**Engineer:** A phenylalanine sits in a loop near the C-terminus of the target, a DUF4912 domain-containing protein from Clostridium, and the helix of a 77-residue minibinder rests against it.

The target sequence is MLQVDKSKIILMVQSANIVFCYFHISPIILKEFQDKYGEDAMINSKPALKIYCINNNIVTELETIFMHPLANNWYIHLDKAPMNLYVKIGRVLPDNSFVTFCISNIVTTPRKSQSEDKRVYYIDIFDDNK

The starting binder is DEEIELIPEMPGKDPNGEDATIMIFQVQLGETVYNAMVVMKDGRPRLNSVYDDDTLELVVDEDIIQRVVEVIREYLQ

Backbone model:
Amino acid sequence: MLQVDKSKIILMVQSANIVFCYFHISPIILKEFQDKYGEDAMINSKPALKIYCINNNIVTELETIFMHPLANNWYIHLDKAPMNLYVKIGRVLPDNSFVTFCISNIVTTPRKSQSEDKRVYYIDIFDDNK
Amino acid sequence: DEEIELIPEMPGKDPNGEDATIMIFQVQLGETVYNAMVVMKDGRPRLNSVYDDDTLELVVDEDIIQRVVEVIREYLQ
Repeated sequence: MLQVDKSKIILMVQSANIVFCYFHISPIILKEFQDKYGEDAMINSKPALKIYCINNNIVTELETIFMHPLANNWYIHLDKAPMNLYVKIGRVLPDNSFVTFCISNIVTTPRKSQSEDKRVYYIDIFDDNK
Repeated sequence: DEEIELIPEMPGKDPNGEDATIMIFQVQLGETVYNAMVVMKDGRPRLNSVYDDDTLELVVDEDIIQRVVEVIREYLQ
């Protein structure tokens, strides 16, 4: 049984420097947002992702990405690897404050390039030689 | 008991950083839903990773990974 009333944002590591995210924001959360910030809240705010890096137990905000209003996914490109990161999805208000709708899982990107990275399998779907 | 859904394809990169197409499959096995990322490069789909939709953790169980491969294979044929 599915429960799509909840907002969710999921990060999936694609490679050392690319993390794919996809998300769903429930109508309930959006109504609560409008109730709190007014009828024009959606018109006056911008949908955004805030990307956070965790390094040595210190959380640093890396970037705010403004998304297309109808987007349900986004590719996050990182300048460094490996990296521990998570994101918040929400809206930026006219006063530049951020209202968080939900927070993603934490992922760790692999080192660039070499060694077998156990966090990513690269299995040919049609290869019968297994 | 097994269901599969594909999210629309999108451009991305393979592990070497070269252009590829990304497909995200939601695969239900029993009561658990998995999110599987498949990288399509040169006509070859490869399973990149599988995440549990509830715990949001990377799946490392080889039996589950193998079953996910089989379900996706059947879908793509």

**Analyst:** The structures and all shifts in binding come from computation, not experiment. Substitutions are always in the binder, and the residues they contact are the target's. Each mutant is compared with the parent sequence, the best design so far.

**Engineer:** Gln66, on the helix, grazes target Lys130. What does Gln66Tyr do?

**Analyst:** Predicted affinity is about the same. The ring lies against Ile123 and Lys130 without evident benefit, so the parent sequence stays.

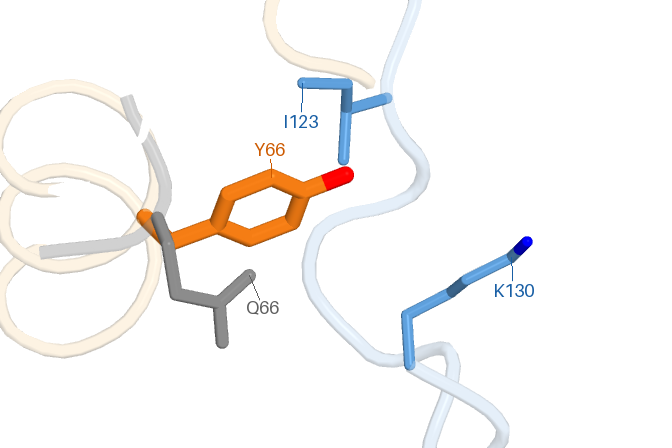
Gln66Tyr, with the old side chain gray, the new one orange, and target Ile123 and Lys130 blue. In every panel, a dashed line is a polar contact in that particular model; a bond that most other predictions lack is treated as absent in the text.

**Engineer:** Asn35, on strand 3, touches target Ile10 and Met12. What about Asn35Arg?

**Analyst:** Predicted affinity is higher, and this becomes the parent sequence. Arginine hydrogen-bonds to Tyr22 and the binder repositions, so the gain may reflect the overall fit more than that bond.

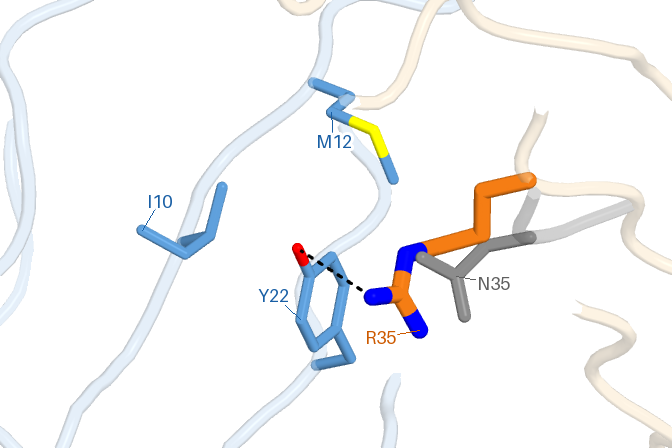
Asn35Arg with target Ile10, Met12 and Tyr22.

**Engineer:** And Asn48Gln/Leu56Met? Asn48, on strand 4, hydrogen-bonds to target Gln14, Tyr75 and Tyr122, while loop residue Leu56 meets Ile10 and Met12.

**Analyst:** The pair is predicted to be tolerated, but isn't kept. Gln48 bonds to the backbones of Gln14 and Tyr121, and Met56 touches Ile10 and Asn105, apparently an even trade.

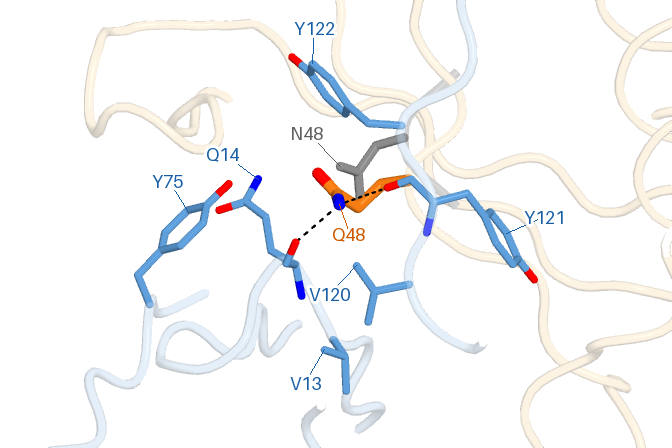
Asn48Gln with target Gln14, Tyr75, Tyr121 and Tyr122.

**Engineer:** Leu58Tyr/Ile65Leu changes a loop residue against target Arg119 and a helix residue skimming Ile123. How does it fare?

**Analyst:** It is predicted to be damaging. Tyr58 adds Val13 and Thr108, and Leu65 reaches Tyr121, but the binder moves and its Ile24 leaves Phe20. Accommodating the ring may cost more than it earns.

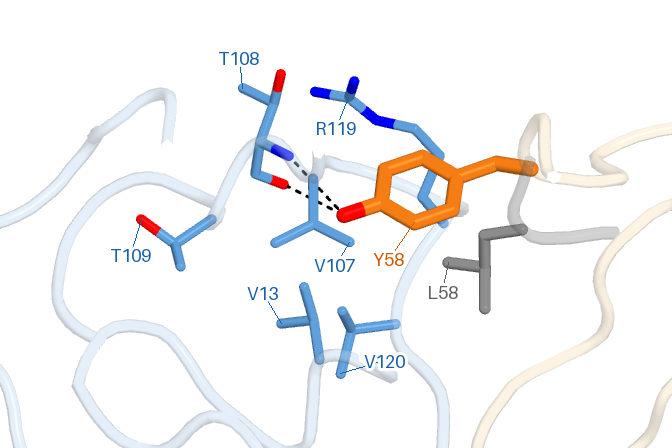
Leu58Tyr with target Val13, Thr108 and Arg119.

**Engineer:** Arg46, on strand 4, lies along target Tyr122 and Asp124. Does Arg46Lys matter?

**Analyst:** Predicted affinity hardly moves, and arginine stays. Lysine, also long and positive, keeps both partners.

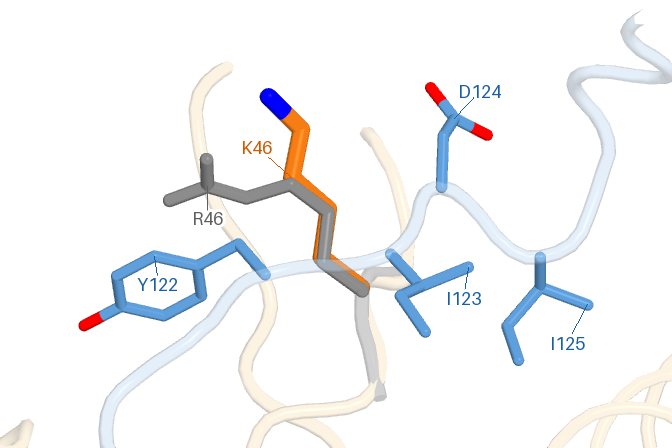
Arg46Lys with target Tyr122 and Asp124.

**Engineer:** Take Ile65Leu/Leu76Ile, both in the helix. Ile65 skims target Ile123, and Leu76 leans on Phe126.

**Analyst:** This mutant is predicted to be neutral and is set aside. Leu65 meets Tyr121, and Ile76 retains Phe126. That suggests Tyr58 was the liability in the earlier pair.

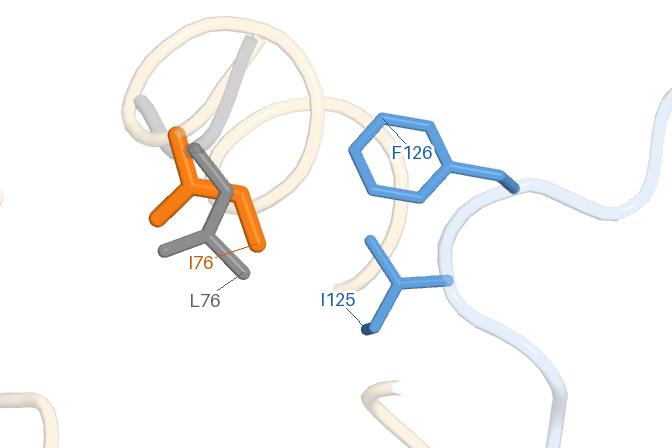
Leu76Ile with target Ile125 and Phe126.

**Engineer:** What of Arg35Leu, replacing the side chain bonded to target Tyr22?

**Analyst:** It is predicted to be tolerated, though arginine is retained. Leucine returns to Ile10 and Met12 as the binder resettles. Hydrophobic contact there seems to serve as well as the hydrogen bond.

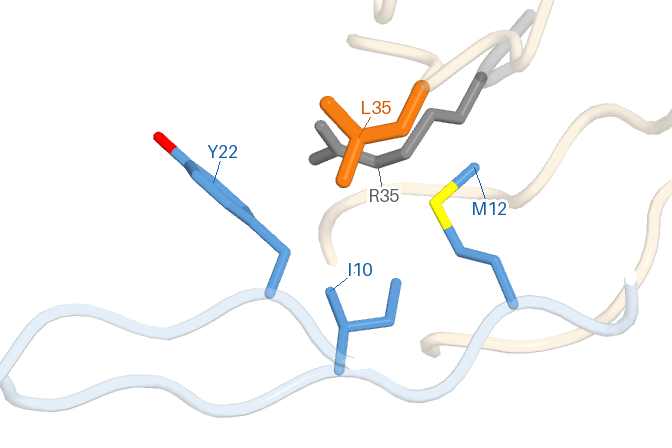
Arg35Leu with target Ile10, Met12 and Tyr22.

**Engineer:** And Leu76Phe, where the helix meets target Phe126?

**Analyst:** Predicted affinity is lower. The ring still touches Phe126, but binder Leu47 loses its packing against Ile123. Since isoleucine fits at position 76, the extra bulk may disturb the neighbouring strand.

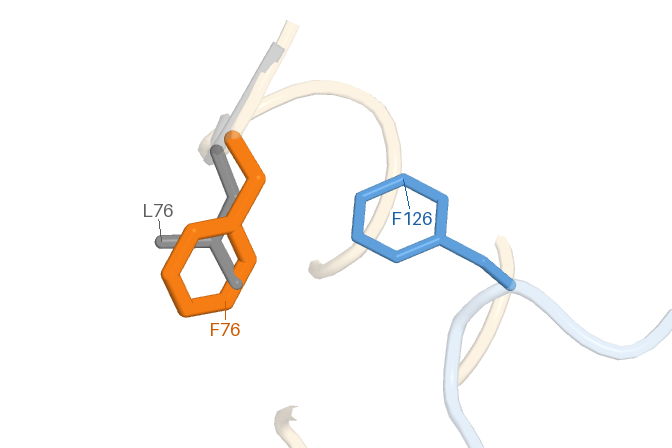
Leu76Phe with target Phe126, the old binder overlaid on the new pose.

**Engineer:** Lys13, on strand 1, brushes target Trp74 and Tyr75. How about Lys13Arg?

**Analyst:** There is no real change in predicted affinity, so lysine stays. Arginine settles against Trp74, perhaps offset by binder Ile22 leaving Tyr75.

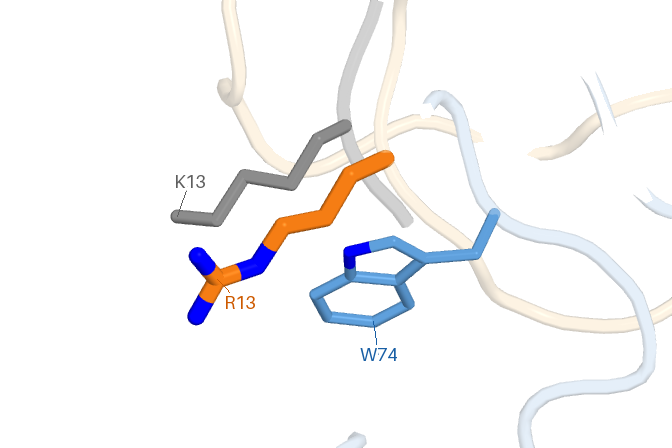
Lys13Arg with target Trp74.

**Engineer:** Arg35Pro/Arg46Tyr replaces one arginine at target Tyr22 and another at Tyr122 and Asp124. What follows?

**Analyst:** Together they are predicted to be tolerated, without displacing the parent sequence. Proline contacts Met12 and Tyr22, and tyrosine spans Tyr122 to Asp124. Neither positive charge looks essential.

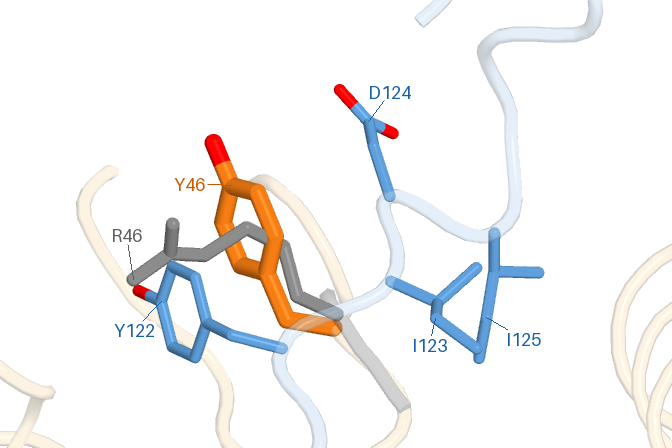
Arg46Tyr with target Tyr122 to Ile125, the old binder overlaid on the new pose.

**Engineer:** Ile24, on strand 2, sits against target Phe20 and Asn73. What does Ile24Lys give?

**Analyst:** Lower predicted affinity. The complex can't be modelled reliably, so the new contacts are unknown. Burying a charge beside an aromatic ring, away from water, is a plausible cost.

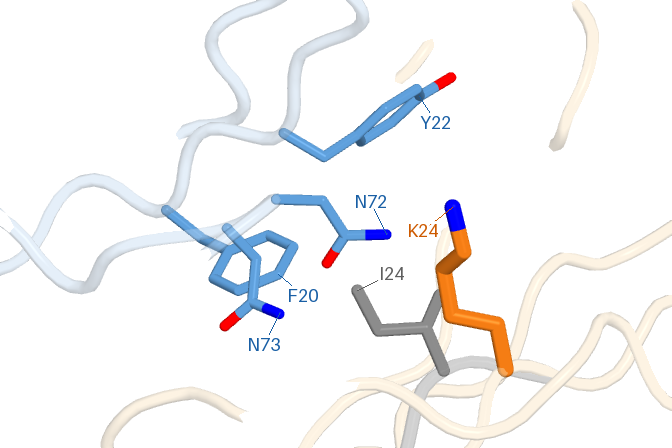
Ile24Lys with target Phe20, Tyr22, Asn72 and Asn73.

**Engineer:** Tyr51, on strand 4, touches target Met12 and Val13 and bonds to the latter's backbone. And Tyr51Val?

**Analyst:** It is predicted to be advantageous and is carried forward. Valine keeps only Met12, but binder Met10 gains Tyr22 and Asn73, and binder Pro11 makes a backbone hydrogen bond to Asn73. The smaller side chain may let strand 1 seat better.

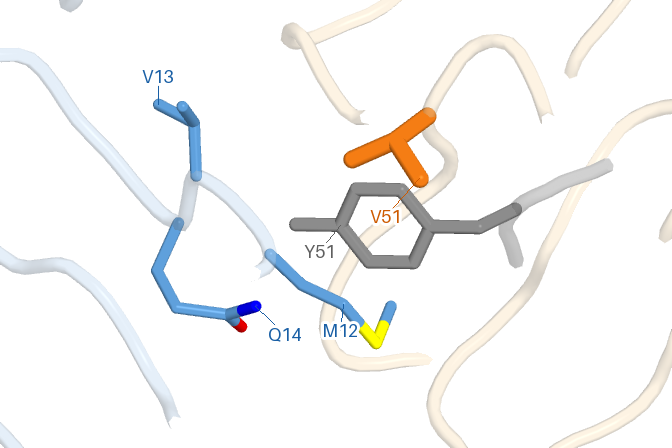
Tyr51Val with target Met12, Val13 and Gln14.

**Engineer:** Pro45, on strand 4, pairs its backbone with target Ile125 and also touches Phe126. What about Pro45Tyr?

**Analyst:** Predicted affinity falls. Those contacts survive, but binder Asn48 and Ser49 lose hydrogen bonds to Gln14. Proline's rigidity may help position the strand.

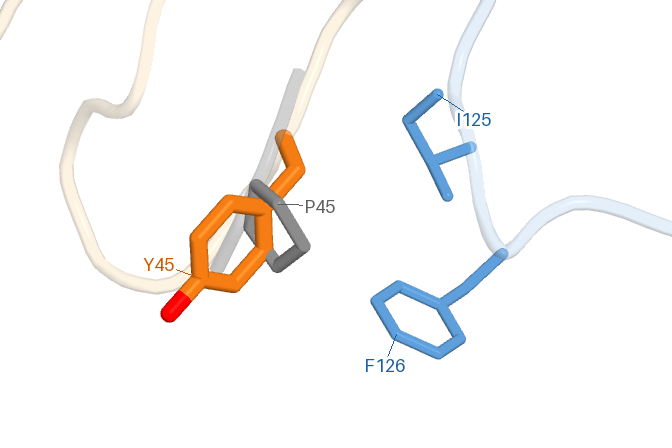
Pro45Tyr with target Ile125 and Phe126.

**Engineer:** Consider Pro8Met/Ala36Ser. Pro8, on strand 1, has no consistent partner, and Ala36, on strand 3, grazes target Met12.

**Analyst:** Predicted affinity is far higher, and both join the parent sequence. Met8 only brushes Tyr22, and Ser36 still grazes Met12. Elsewhere, binder Met10 gains Phe20 and Asn72, and binder Leu47 gains Ile125. The effect looks indirect, and neither substitution can be credited alone.

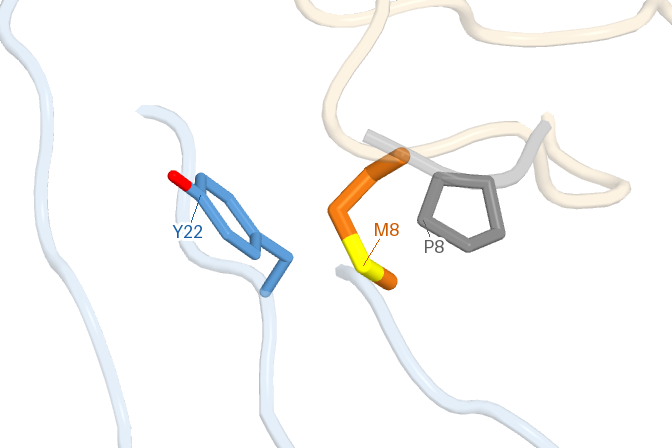
Pro8Met with target Tyr22.

**Engineer:** How does Met10Arg/Arg35Ile/Val39Ala/Val60Glu fare? Met10 covers target Phe20, Tyr22, Asn72 and Asn73. Arg35 meets Met12 and Tyr22, Val39 meets Tyr122, and Val60 meets Lys118.

**Analyst:** It is predicted to be severely damaging. The binder moves, Arg10 and Ala39 keep only glancing contacts, Ile35 holds just Met12, and Glu60 disengages. Lost packing on the target's aromatic rings is a likely cause, though the blame can't be divided.

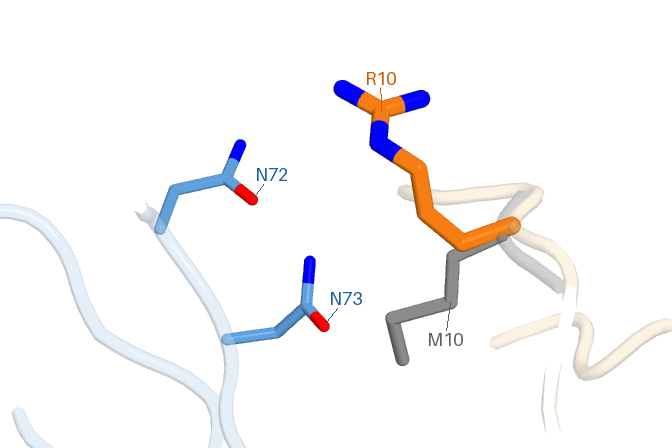
Met10Arg with target Asn72 and Asn73, the old binder overlaid on the new pose.

**Engineer:** And Met10Glu/Asn16Phe/Met37Leu/Leu58Gln? Met10 covers that same patch, and loop residue Asn16 lacks a stable partner. Met37, on strand 3, touches target Phe20 and Tyr75, while Leu58 touches Val13 and Gln14.

**Analyst:** Predicted affinity rises, and all four are kept. Glu10 hydrogen-bonds to Asn72, Phe16 lies against Tyr122, Leu37 bridges Met12 and Phe20, and Gln58 retains Val13. The new aromatic pairing and polar bond may both help, but neither is isolated.

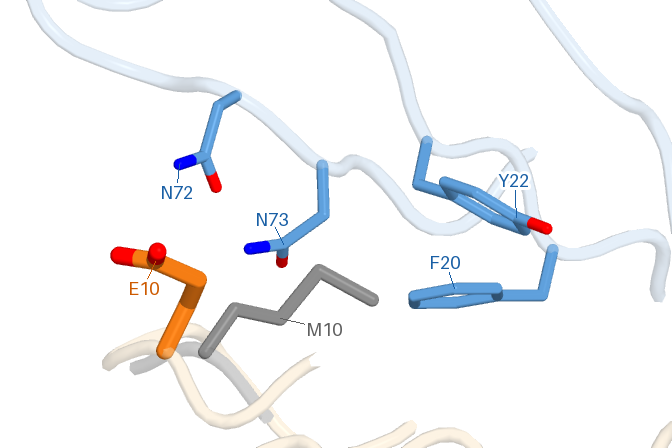
Met10Glu with target Phe20, Tyr22, Asn72 and Asn73.

**Engineer:** Asn48 now bonds to target Gln14 and Tyr75 and touches Tyr122. What does Asn48Gly do?

**Analyst:** It is predicted to be tolerated, and asparagine stays. Glycine gives up those bonds, but binder Val38, Val39 and Arg46 gain Ile125, Tyr122 and Asp124 respectively, which may compensate.

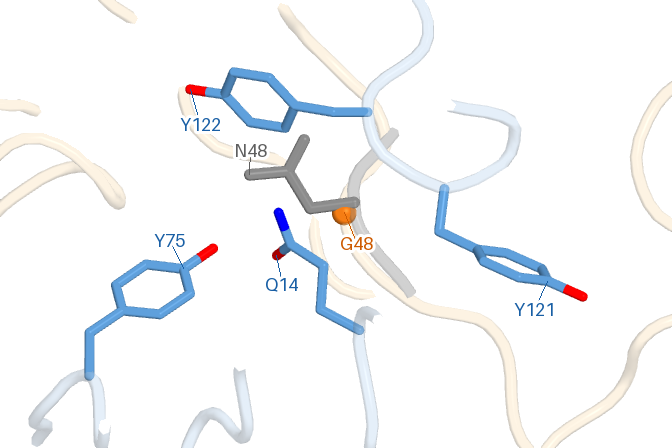
Asn48Gly with target Gln14, Tyr75, Tyr121 and Tyr122.

**Engineer:** What about Glu10Gln/Ile22Val/Arg44Gln/Leu56Phe? Glu10 bonds to target Asn72, Ile22 on strand 2 contacts Phe20 and Asn73, Arg44 on strand 4 forms a salt bridge with Asp124, and Leu56 meets Ile10 and Asn105.

**Analyst:** Predicted affinity is far lower. Gln10 touches Asn72 without the bond, Val22 scarcely reaches its partners, and Gln44 loses the salt bridge. Phe56 contacts Ile10, Met12 and the Val13 backbone. The losses probably add up, but their shares are unknown.

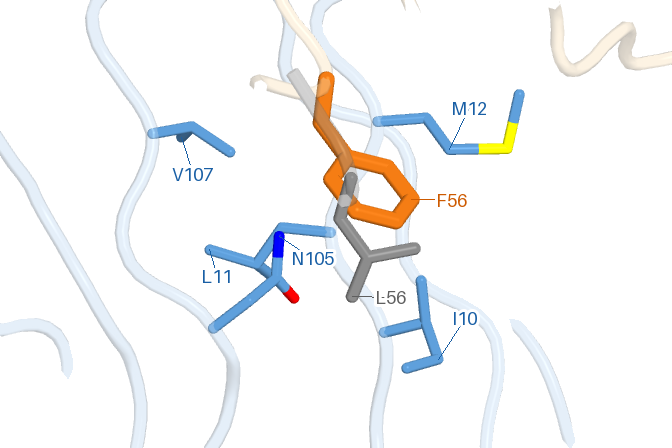
Leu56Phe with target Ile10, Met12 and Asn105.

**Engineer:** Which design is best overall?

**Analyst:** The one carrying Pro8Met/Met10Glu/Asn16Phe/Asn35Arg/Ala36Ser/Met37Leu/Tyr51Val/Leu58Gln. Its predicted affinity is far higher than the starting binder's, and its interface is modelled with confidence.

Its sequence is DEEIELIMEEPGKDPFGEDATIMIFQVQLGETVYRSLVVMKDGRPRLNSVVDDDTLEQVVDEDIIQRVVEVIREYLQ

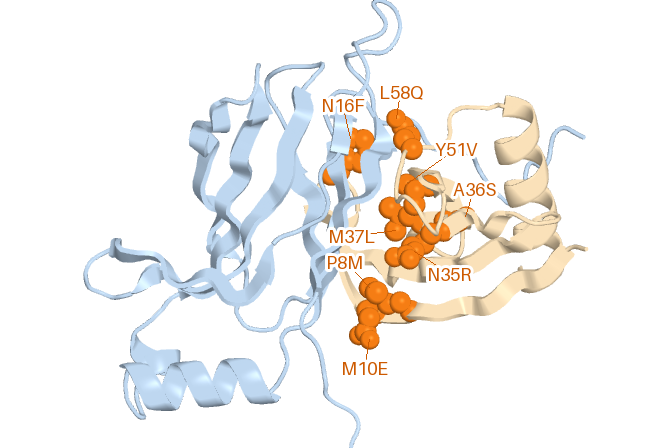
The final complex, with the target pale blue, the binder pale orange, and side chains that differ from the start as orange spheres.

**Engineer:** So what does this target want from a binder?

**Analyst:** The predictions favor a strand that pairs with the backbone of target Ile123 and Ile125, through binder Leu47 and Pro45. Alongside it, binder Arg44 faces Asp124, and an aliphatic side chain at position 76 meets Phe126. Across target Met12, Phe20 and Tyr22, they favor compact hydrophobic residues at binder positions 22, 24, 37 and 51, with arginine or leucine at 35. Binder Met8, Ser36, Glu10 at Asn72 and Phe16 at Tyr122 are supported only as members of groups, as are the choices at 22, 37 and 44.

Binder positions 13, 46, 48 and 66 look permissive. The predictions disfavor lysine at 24, aromatic rings at 45, 76 and probably 58, and stripping several contacts at once. An added contact alone often leaves predicted affinity unchanged, so each substitution is best judged by how the whole binder settles.